Designing a minibinder against a Klebsiella pectinesterase

This site on a Klebsiella pectinesterase posed a problem of matching both backbone and side chains. Its strands offered hydrogen-bonding groups that a partner could satisfy only in the right alignment, while its side chains mixed hydrophobic residues with amides and charges that are costly to bury unpaired. All structures and binding effects described here came from computational prediction, not from experiments.

Target sequence: MTNSGVQNRLQVNRQTRTLVSNSYIEGDVDIVSGRGAVVFDNTDFRVVNSRTQKEGYVFAPATLKSVTYGFLAINSRFTASGDNVAQLGRSLDVDGNTNGQVVIRDSVINEGFNIAKPWADAVGSNRPFSGNTGTAGCQRQPAA

Starting binder, 64 residues: MKEIEITNTEKEVVIFQRGEPDLTIGLDEDVKIVKVKKFEKDGWLYVDIYQSDGSVIKLEFDLD

This is the structural model for those sequences.
Amino acid sequence: MTNSGVQNRLQVNRQTRTLVSNSYIEGDVDIVSGRGAVVFDNTDFRVVNSRTQKEGYVFAPATLKSVTYGFLAINSRFTASGDNVAQLGRSLDVDGNTNGQVVIRDSVINEGFNIAKPWADAVGSNRPFSGNTGTAGCQRQPAA
Amino acid sequence: MKEIEITNTEKEVVIFQRGEPDLTIGLDEDVKIVKVKKFEKDGWLYVDIYQSDGSVIKLEFDLD
């Protein structure tokens, strides 16, 4: 059985930054969420798939519109088992007062995350990401 | 069964899984950790980290 469900889930509700460093986080859906902002440094993110799930998301921000920033990951590694089995994030609509933003910089992202469409569409309970959402200086590597 | 150990100072929380530091959470200079609340339910450990500015960081760990 490889379904770990949600192994770790982090919900960040601070308006100022929380720093997560030198860490390992795994889960399946919406591993990092919340209404605030967070910085990850030198952290491994792993999406683990289960027999019952066909999708995965690392980030699920619902950051308040009043918060200038959102989720930032630097010098980090993103893996999922398999090819194109996950997305990096989806922006959640909790109460209509959200402006989700995710930036990943100087990191390694394996091919378990969809290359052409790493961020989920704004459908259903999902919102459009802030225009600042994206990756910079990242390497894409083959899935194991 | 997972063993989860949590330690903290006023500025940092470290969470150990199976004796290894898996998660290190630090705070900005202007806030302090005022309380760490833990409870288990239905095979999950919930950890709430309360800060001096009234905010809460929430964690969930699958114990199975």

In the starting model, the binder's strand 3 and the preceding loop paired with the backbone of target L19, S21 and Y24, while its strand 6 ran along target Q7 to N13. Each variant was compared with the parent, meaning the best design up to that point. All substitutions were in the binder.

1. G26T+S55D was predicted to bind far more tightly and became the parent. In strand 3, T26 kept the glycine's backbone hydrogen bond to target L19; threonine favors strand geometry and may have steadied that pairing. In strand 6, D55 only grazed target N13, R14 and Q15, where serine had rested against R14. Attraction to that arginine was plausible, but no salt bridge appeared. Elsewhere, binder E20 gained contact with target Y24 and binder I25 eased away from target V20. Neither substitution could be credited alone.

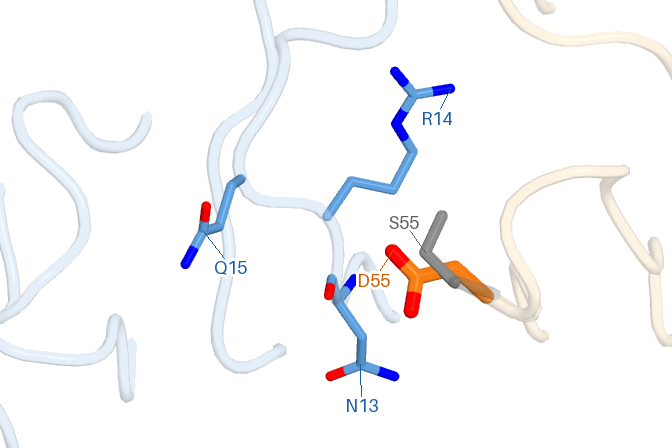
S55D near target N13, R14 and Q15, with the old side chain gray, the new one orange and target residues blue. Here and below, any dashes link polar atoms that lie close in one sampled model; only those that persist from model to model count as bonds in the text.

2. L23N+D55S was a much poorer predicted binder. The strand 3 leucine had lain against target I25, whereas the polar asparagine met target S23 instead, probably giving up useful hydrophobic contact. The restored S55 found no consistent partner, and binder loop residues E20 and P21 lost target Y24.

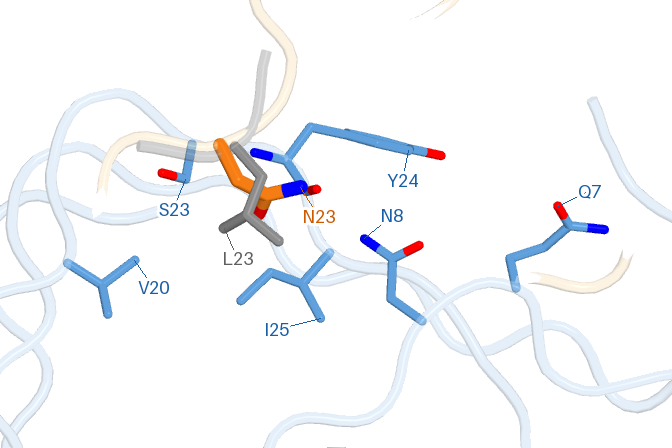
L23N with target V20, S23, Y24 and I25.

3. For T24S+I25L, the predicted effect was strongly negative, and the model could not place the binder reliably. T24 had hydrogen-bonded to target S21 and S23, while I25 lightly touched target L10, T18, L19 and V20. Both substitutions removed β-branching, which may have loosened strand 3.

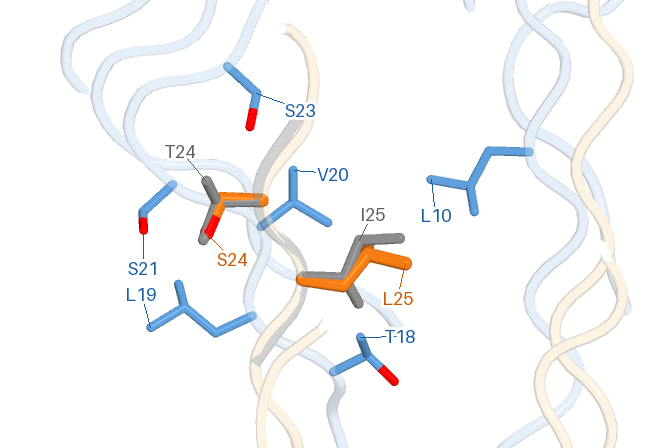
T24S+I25L with target L10, T18, L19, V20, S21 and S23.

4. L23W+K58R was predicted to bind more weakly. Tryptophan reached target L10 and V20 as well as I25, but the binder shifted and its E20 and P21 left target Y24. In strand 6, R58 kept the backbone bond to target Q11 but lost the lysine's packing against it. The larger ring may have gained its contacts at the expense of overall fit.

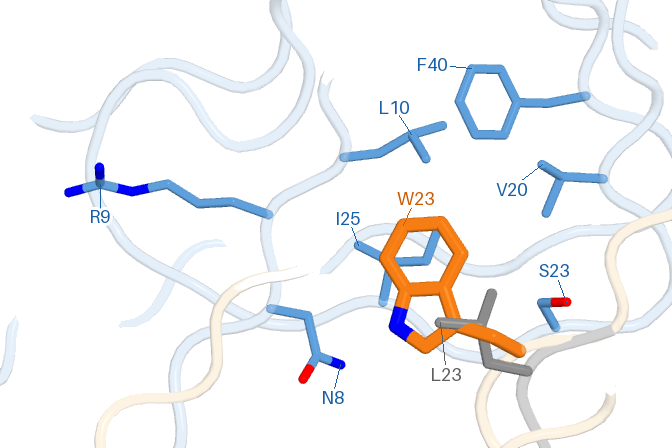
L23W with target L10, V20 and I25.

5. L23F+L27D+K58S was predicted to be severely damaging and gave no dependable binding arrangement. It replaced the binder's contacts with target I25 and Q11, at positions 23 and 58, and put a charge at loop position 27, which had no regular partner. The cause could not be narrowed to one substitution.

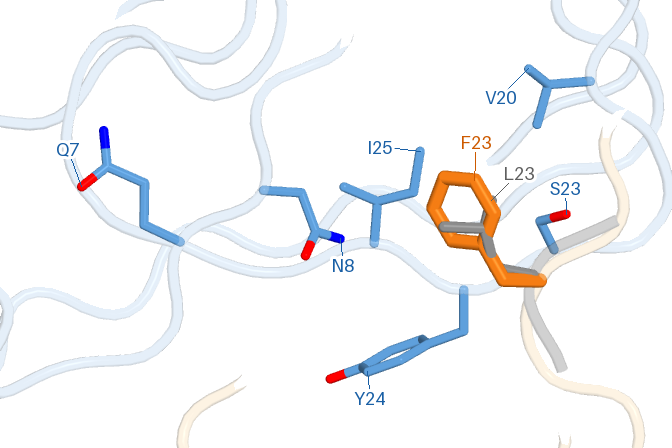
L23F with target V20, S23, Y24 and I25.

6. Q17Y+T26F was predicted to destabilize the complex greatly, leaving the binder's placement uncertain. Q17, in strand 2, had hydrogen-bonded to the backbone of target Y24, and T26 had paired with target L19. Losing the glutamine's bond or crowding the paired strands with rings could each have been responsible.

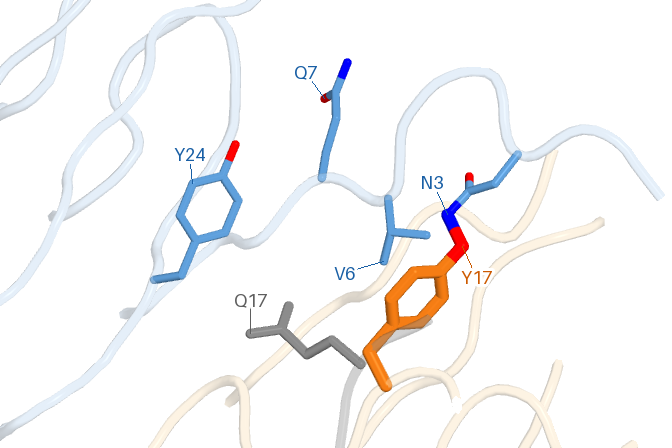
Q17Y with target N3, V6, Q7 and Y24.

7. With V31Y+D55R, predicted binding was far weaker, and no trustworthy complex emerged. Binder loop residue V31 and D55 had both sat at the fringe of target R14. An arginine there might have been repelled, although the bulky tyrosine was also a possible cause.

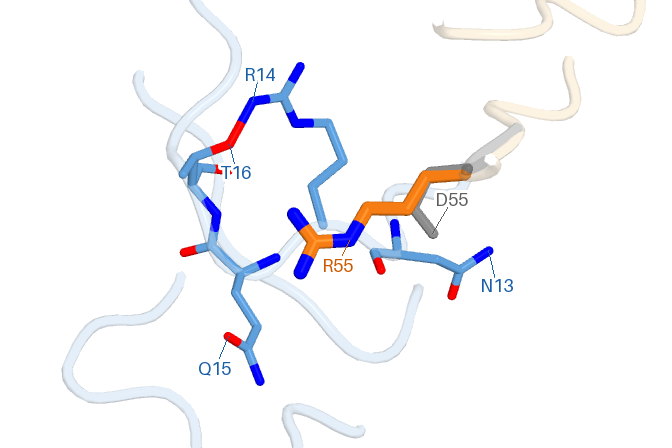
D55R, superimposed on the parent's pose, with target N13, R14, Q15 and T16.

8. P21M+W44N was a poorer predicted binder. The loop proline had leaned on target Y24, and the strand 5 tryptophan had covered target M1 and N8. Neither replacement held a lasting contact, and binder E20 also lost Y24. Proline's rigidity may have helped present the loop to that ring.

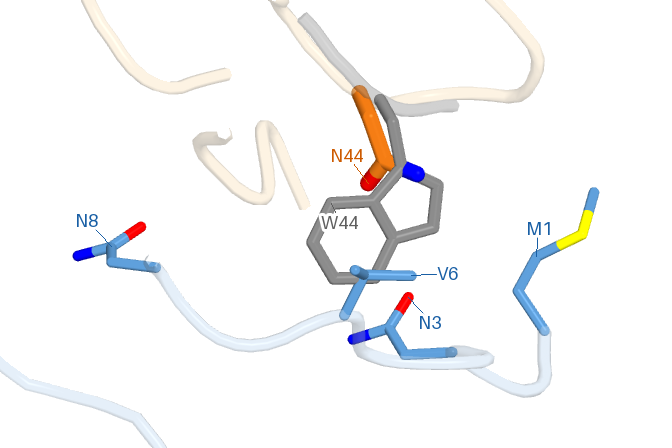
W44N with target M1, N3, V6 and N8.

9. The predicted effect of L27R+K58E was negative. R27 hydrogen-bonded to target T16 and the R17 backbone and touched T18, while E58 formed a salt bridge with target R9. However, the backbone partner of position 58 changed from target Q11 to Q7, suggesting that strand 6 had slipped out of register. Binder E20 and P21 also lost target Y24, so the new polar contacts came with a disturbed interface.

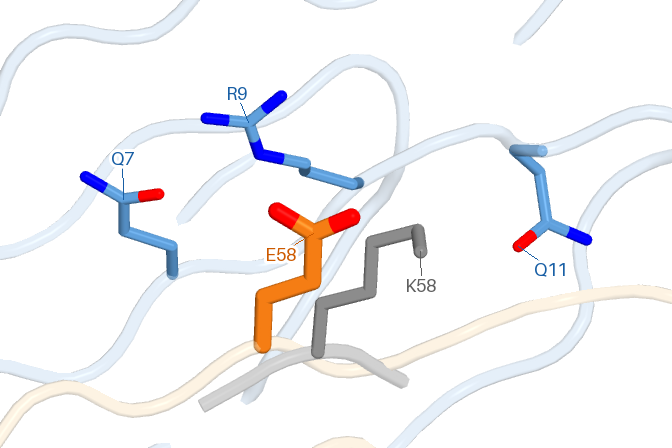
K58E with target Q7, R9 and Q11.

10. I25V+F61P was predicted to bind much more weakly, with no reliable docking. Valine shortened the binder side chain near target L10 and V20, and proline replaced a strand 6 ring that had rested on target Q7. Proline lacks a backbone NH and distorts strands, making it a plausible but unproven cause.

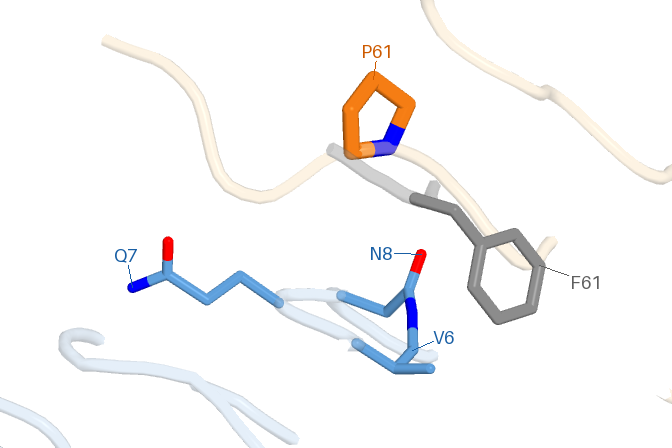
F61P with target V6, Q7 and N8.

11. T26L+W44E was predicted to destabilize the complex. L26 kept the backbone bond to target L19 and added packing against it, while binder D28 and D55 gained contacts with target R17 and V12, respectively. E44, however, lost the tryptophan's contacts with target M1 and N8. As in variant 8, a polar replacement at 44 accompanied a setback, though again alongside another substitution.

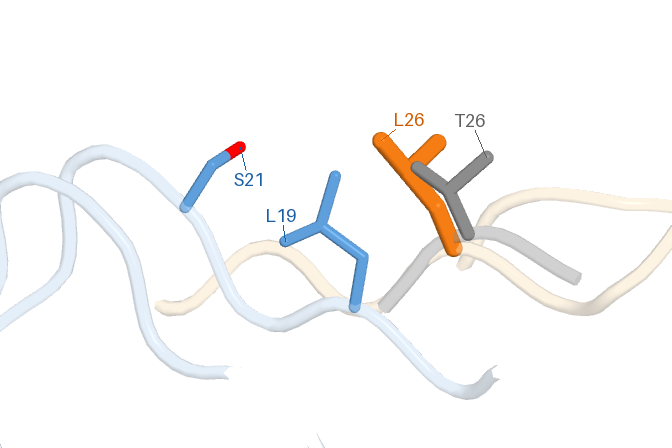
T26L with target L19 and S21.

12. P21L+D55Y+L59V was predicted to be damaging. Y55 settled against target N13 and R14, but L21 only brushed target Y24, and the shorter V59 in strand 6 largely gave up the leucine's contact with target L10. The binder shifted, and its E20 lost Y24 too. The tyrosine's added contact apparently did not offset these losses.

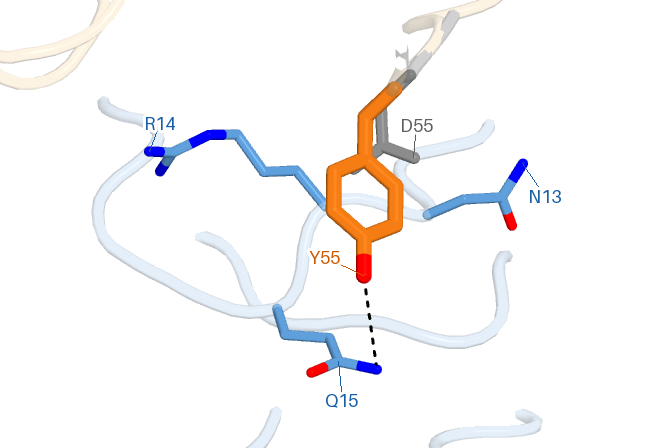
D55Y with target N13, R14 and Q15.

13. V56A+F61H, both in strand 6, was a far poorer predicted binder. Like valine, A56 hardly met target Q11 and N13. H61 traded packing on target Q7 for a hydrogen bond to N8, and further contacts appeared with target R14 and Q7. The contacts did not explain so large a decline; reduced strand propensity or hydrophobicity might have contributed.

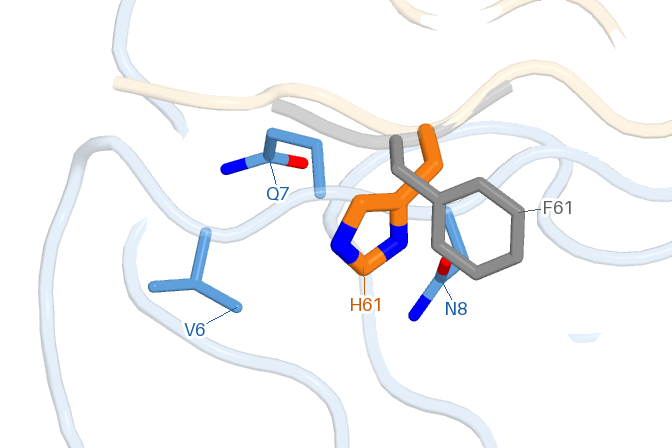
F61H with target V6, Q7 and N8.

14. E20R+D62Q was predicted to be tolerated, with essentially no change, and was not carried forward. R20 kept contact with target Y24 and turned a like-charge approach to target E26 into a salt bridge. In strand 6, Q62 exchanged contact with target M1 for a backbone bond to Q7, and binder D28 paired with target R17. The salt bridge may have been worth little because water competes for surface charges.

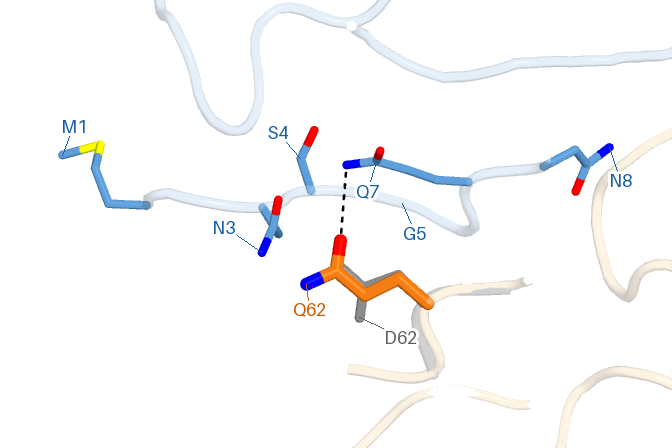
D62Q with target M1, Q7 and N8.

15. I25Q+D55S was predicted to destabilize the complex severely, and the binder's position was unresolved. Glutamine put a polar amide where isoleucine had bordered target L10, L19 and V20, and serine removed the negative charge near target R14. Either could have mattered, since D55S had also been part of variant 2.

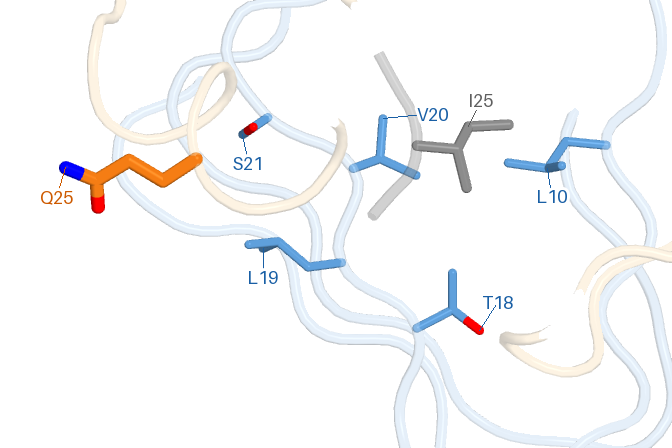
I25Q, overlaid on the parent's pose, with target L10, T18, L19, V20 and S21.

16. E20L+D22N+D62N was predicted to be advantageous and became the parent. L20 stayed against target Y24 without placing a negative charge beside target E26. In the same loop, N22 preserved the backbone bond to Y24, while N62 lost contact with target M1. Removing acidic groups and giving the tyrosine a hydrophobic neighbor may have helped, but the contributions were not separated.

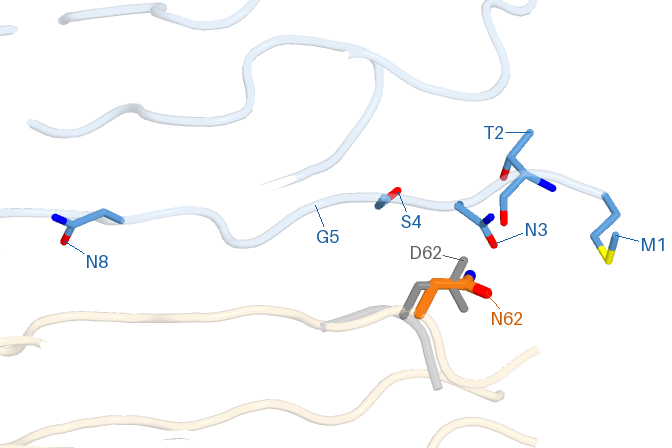
D62N with target M1, N3, S4 and N8.

17. For W44Y+V56E, the predicted effect was roughly neutral, and the parent stayed. Y44 hydrogen-bonded to target N3, whereas tryptophan in this parent had touched target S4. E56 made a backbone bond to target N13, where valine had only skimmed Q11. Keeping an aromatic ring at 44 may explain the contrast with variants 8 and 11.

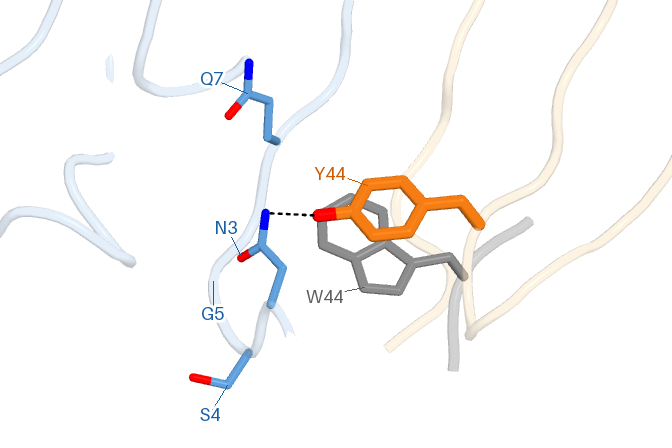
W44Y with target N3, S4, G5 and Q7.

18. L20I+F61N was predicted to bind far more weakly. I20 lost target Y24, as did binder Q17 and P21, and new contacts with target L19 and R14 did not compensate. N61 hydrogen-bonded to target N8, as histidine had in variant 13. Phenylalanine had only grazed target V6 in this parent, so any benefit from it may have lain in supporting the binder's own strand.

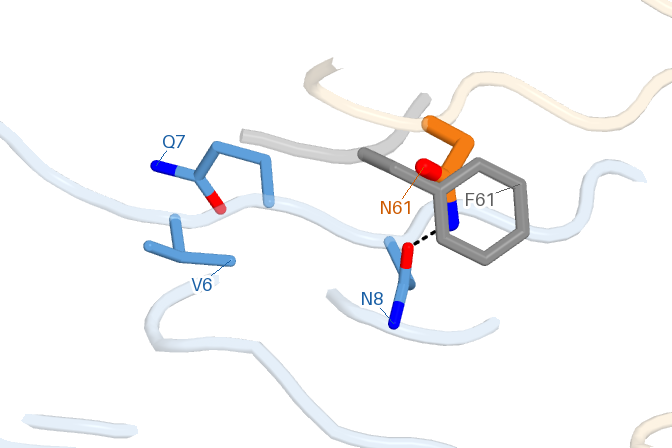
F61N with target V6, Q7 and N8.

19. L27V+V56E was a better predicted binder and was carried forward. V27 stayed marginally in touch with target R17 but no longer reached T18, and E56 lay loosely by target Q11, V12 and N13. These faint contacts did not explain the gain. V56E had been neutral when paired with W44Y, which hinted at a role for L27V without isolating it.

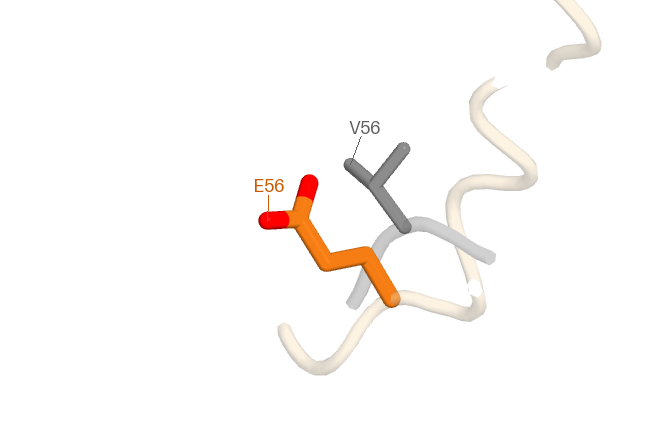
Close-up of V56E, with no target residue near enough to be drawn.

Variant 19 was the best design overall, carrying E20L+D22N+G26T+L27V+S55D+V56E+D62N. It was predicted to bind far more tightly than the starting binder, and its interface was modelled with confidence.

Final binder: MKEIEITNTEKEVVIFQRGLPNLTITVDEDVKIVKVKKFEKDGWLYVDIYQSDGDEIKLEFNLD

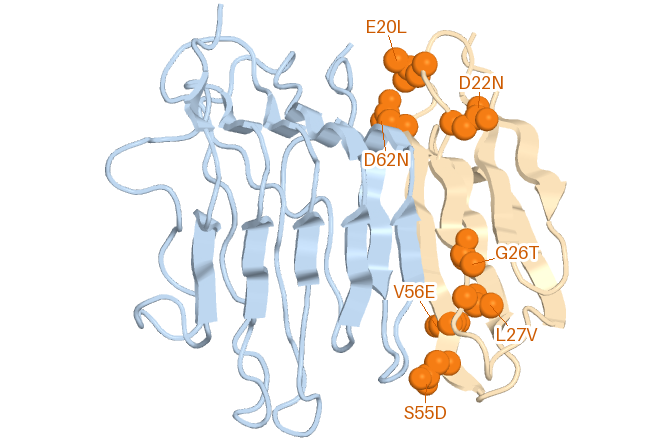
The final complex, with the target pale blue, the binder pale orange and side chains that differ from the start shown as orange spheres.

The predictions favored a binder that paired with two stretches of target backbone. On one side, binder N22, T24, T26 and D28 bonded to target Y24, S21, L19 and R17, respectively; on the other, binder K58 and E60 bonded to target Q11 and R9. Strand-favoring threonines suited positions 24 and 26. Hydrophobic support came from binder L23 against target I25, I57 against target T18 and L59 against target L10. Target Y24 appeared to be an anchor, held by binder Q17, L20 and P21, and its contacts were lost in many poorer variants.

Because every variant combined substitutions, the preferences at single positions remained inferences. The predictions favored keeping leucine at binder position 23, isoleucine at 25, an aromatic ring at 44, aspartate at 55 near target R14, lysine at 58 and phenylalanine at 61, with uncharged residues at 20, 22 and 62. They disfavored polar residues at 23, 25 or 61, large rings at 23, and proline in strand 6. Extra salt bridges, hydrogen bonds or bulk brought no predicted benefit when the strand register shifted or the hold on target Y24 loosened.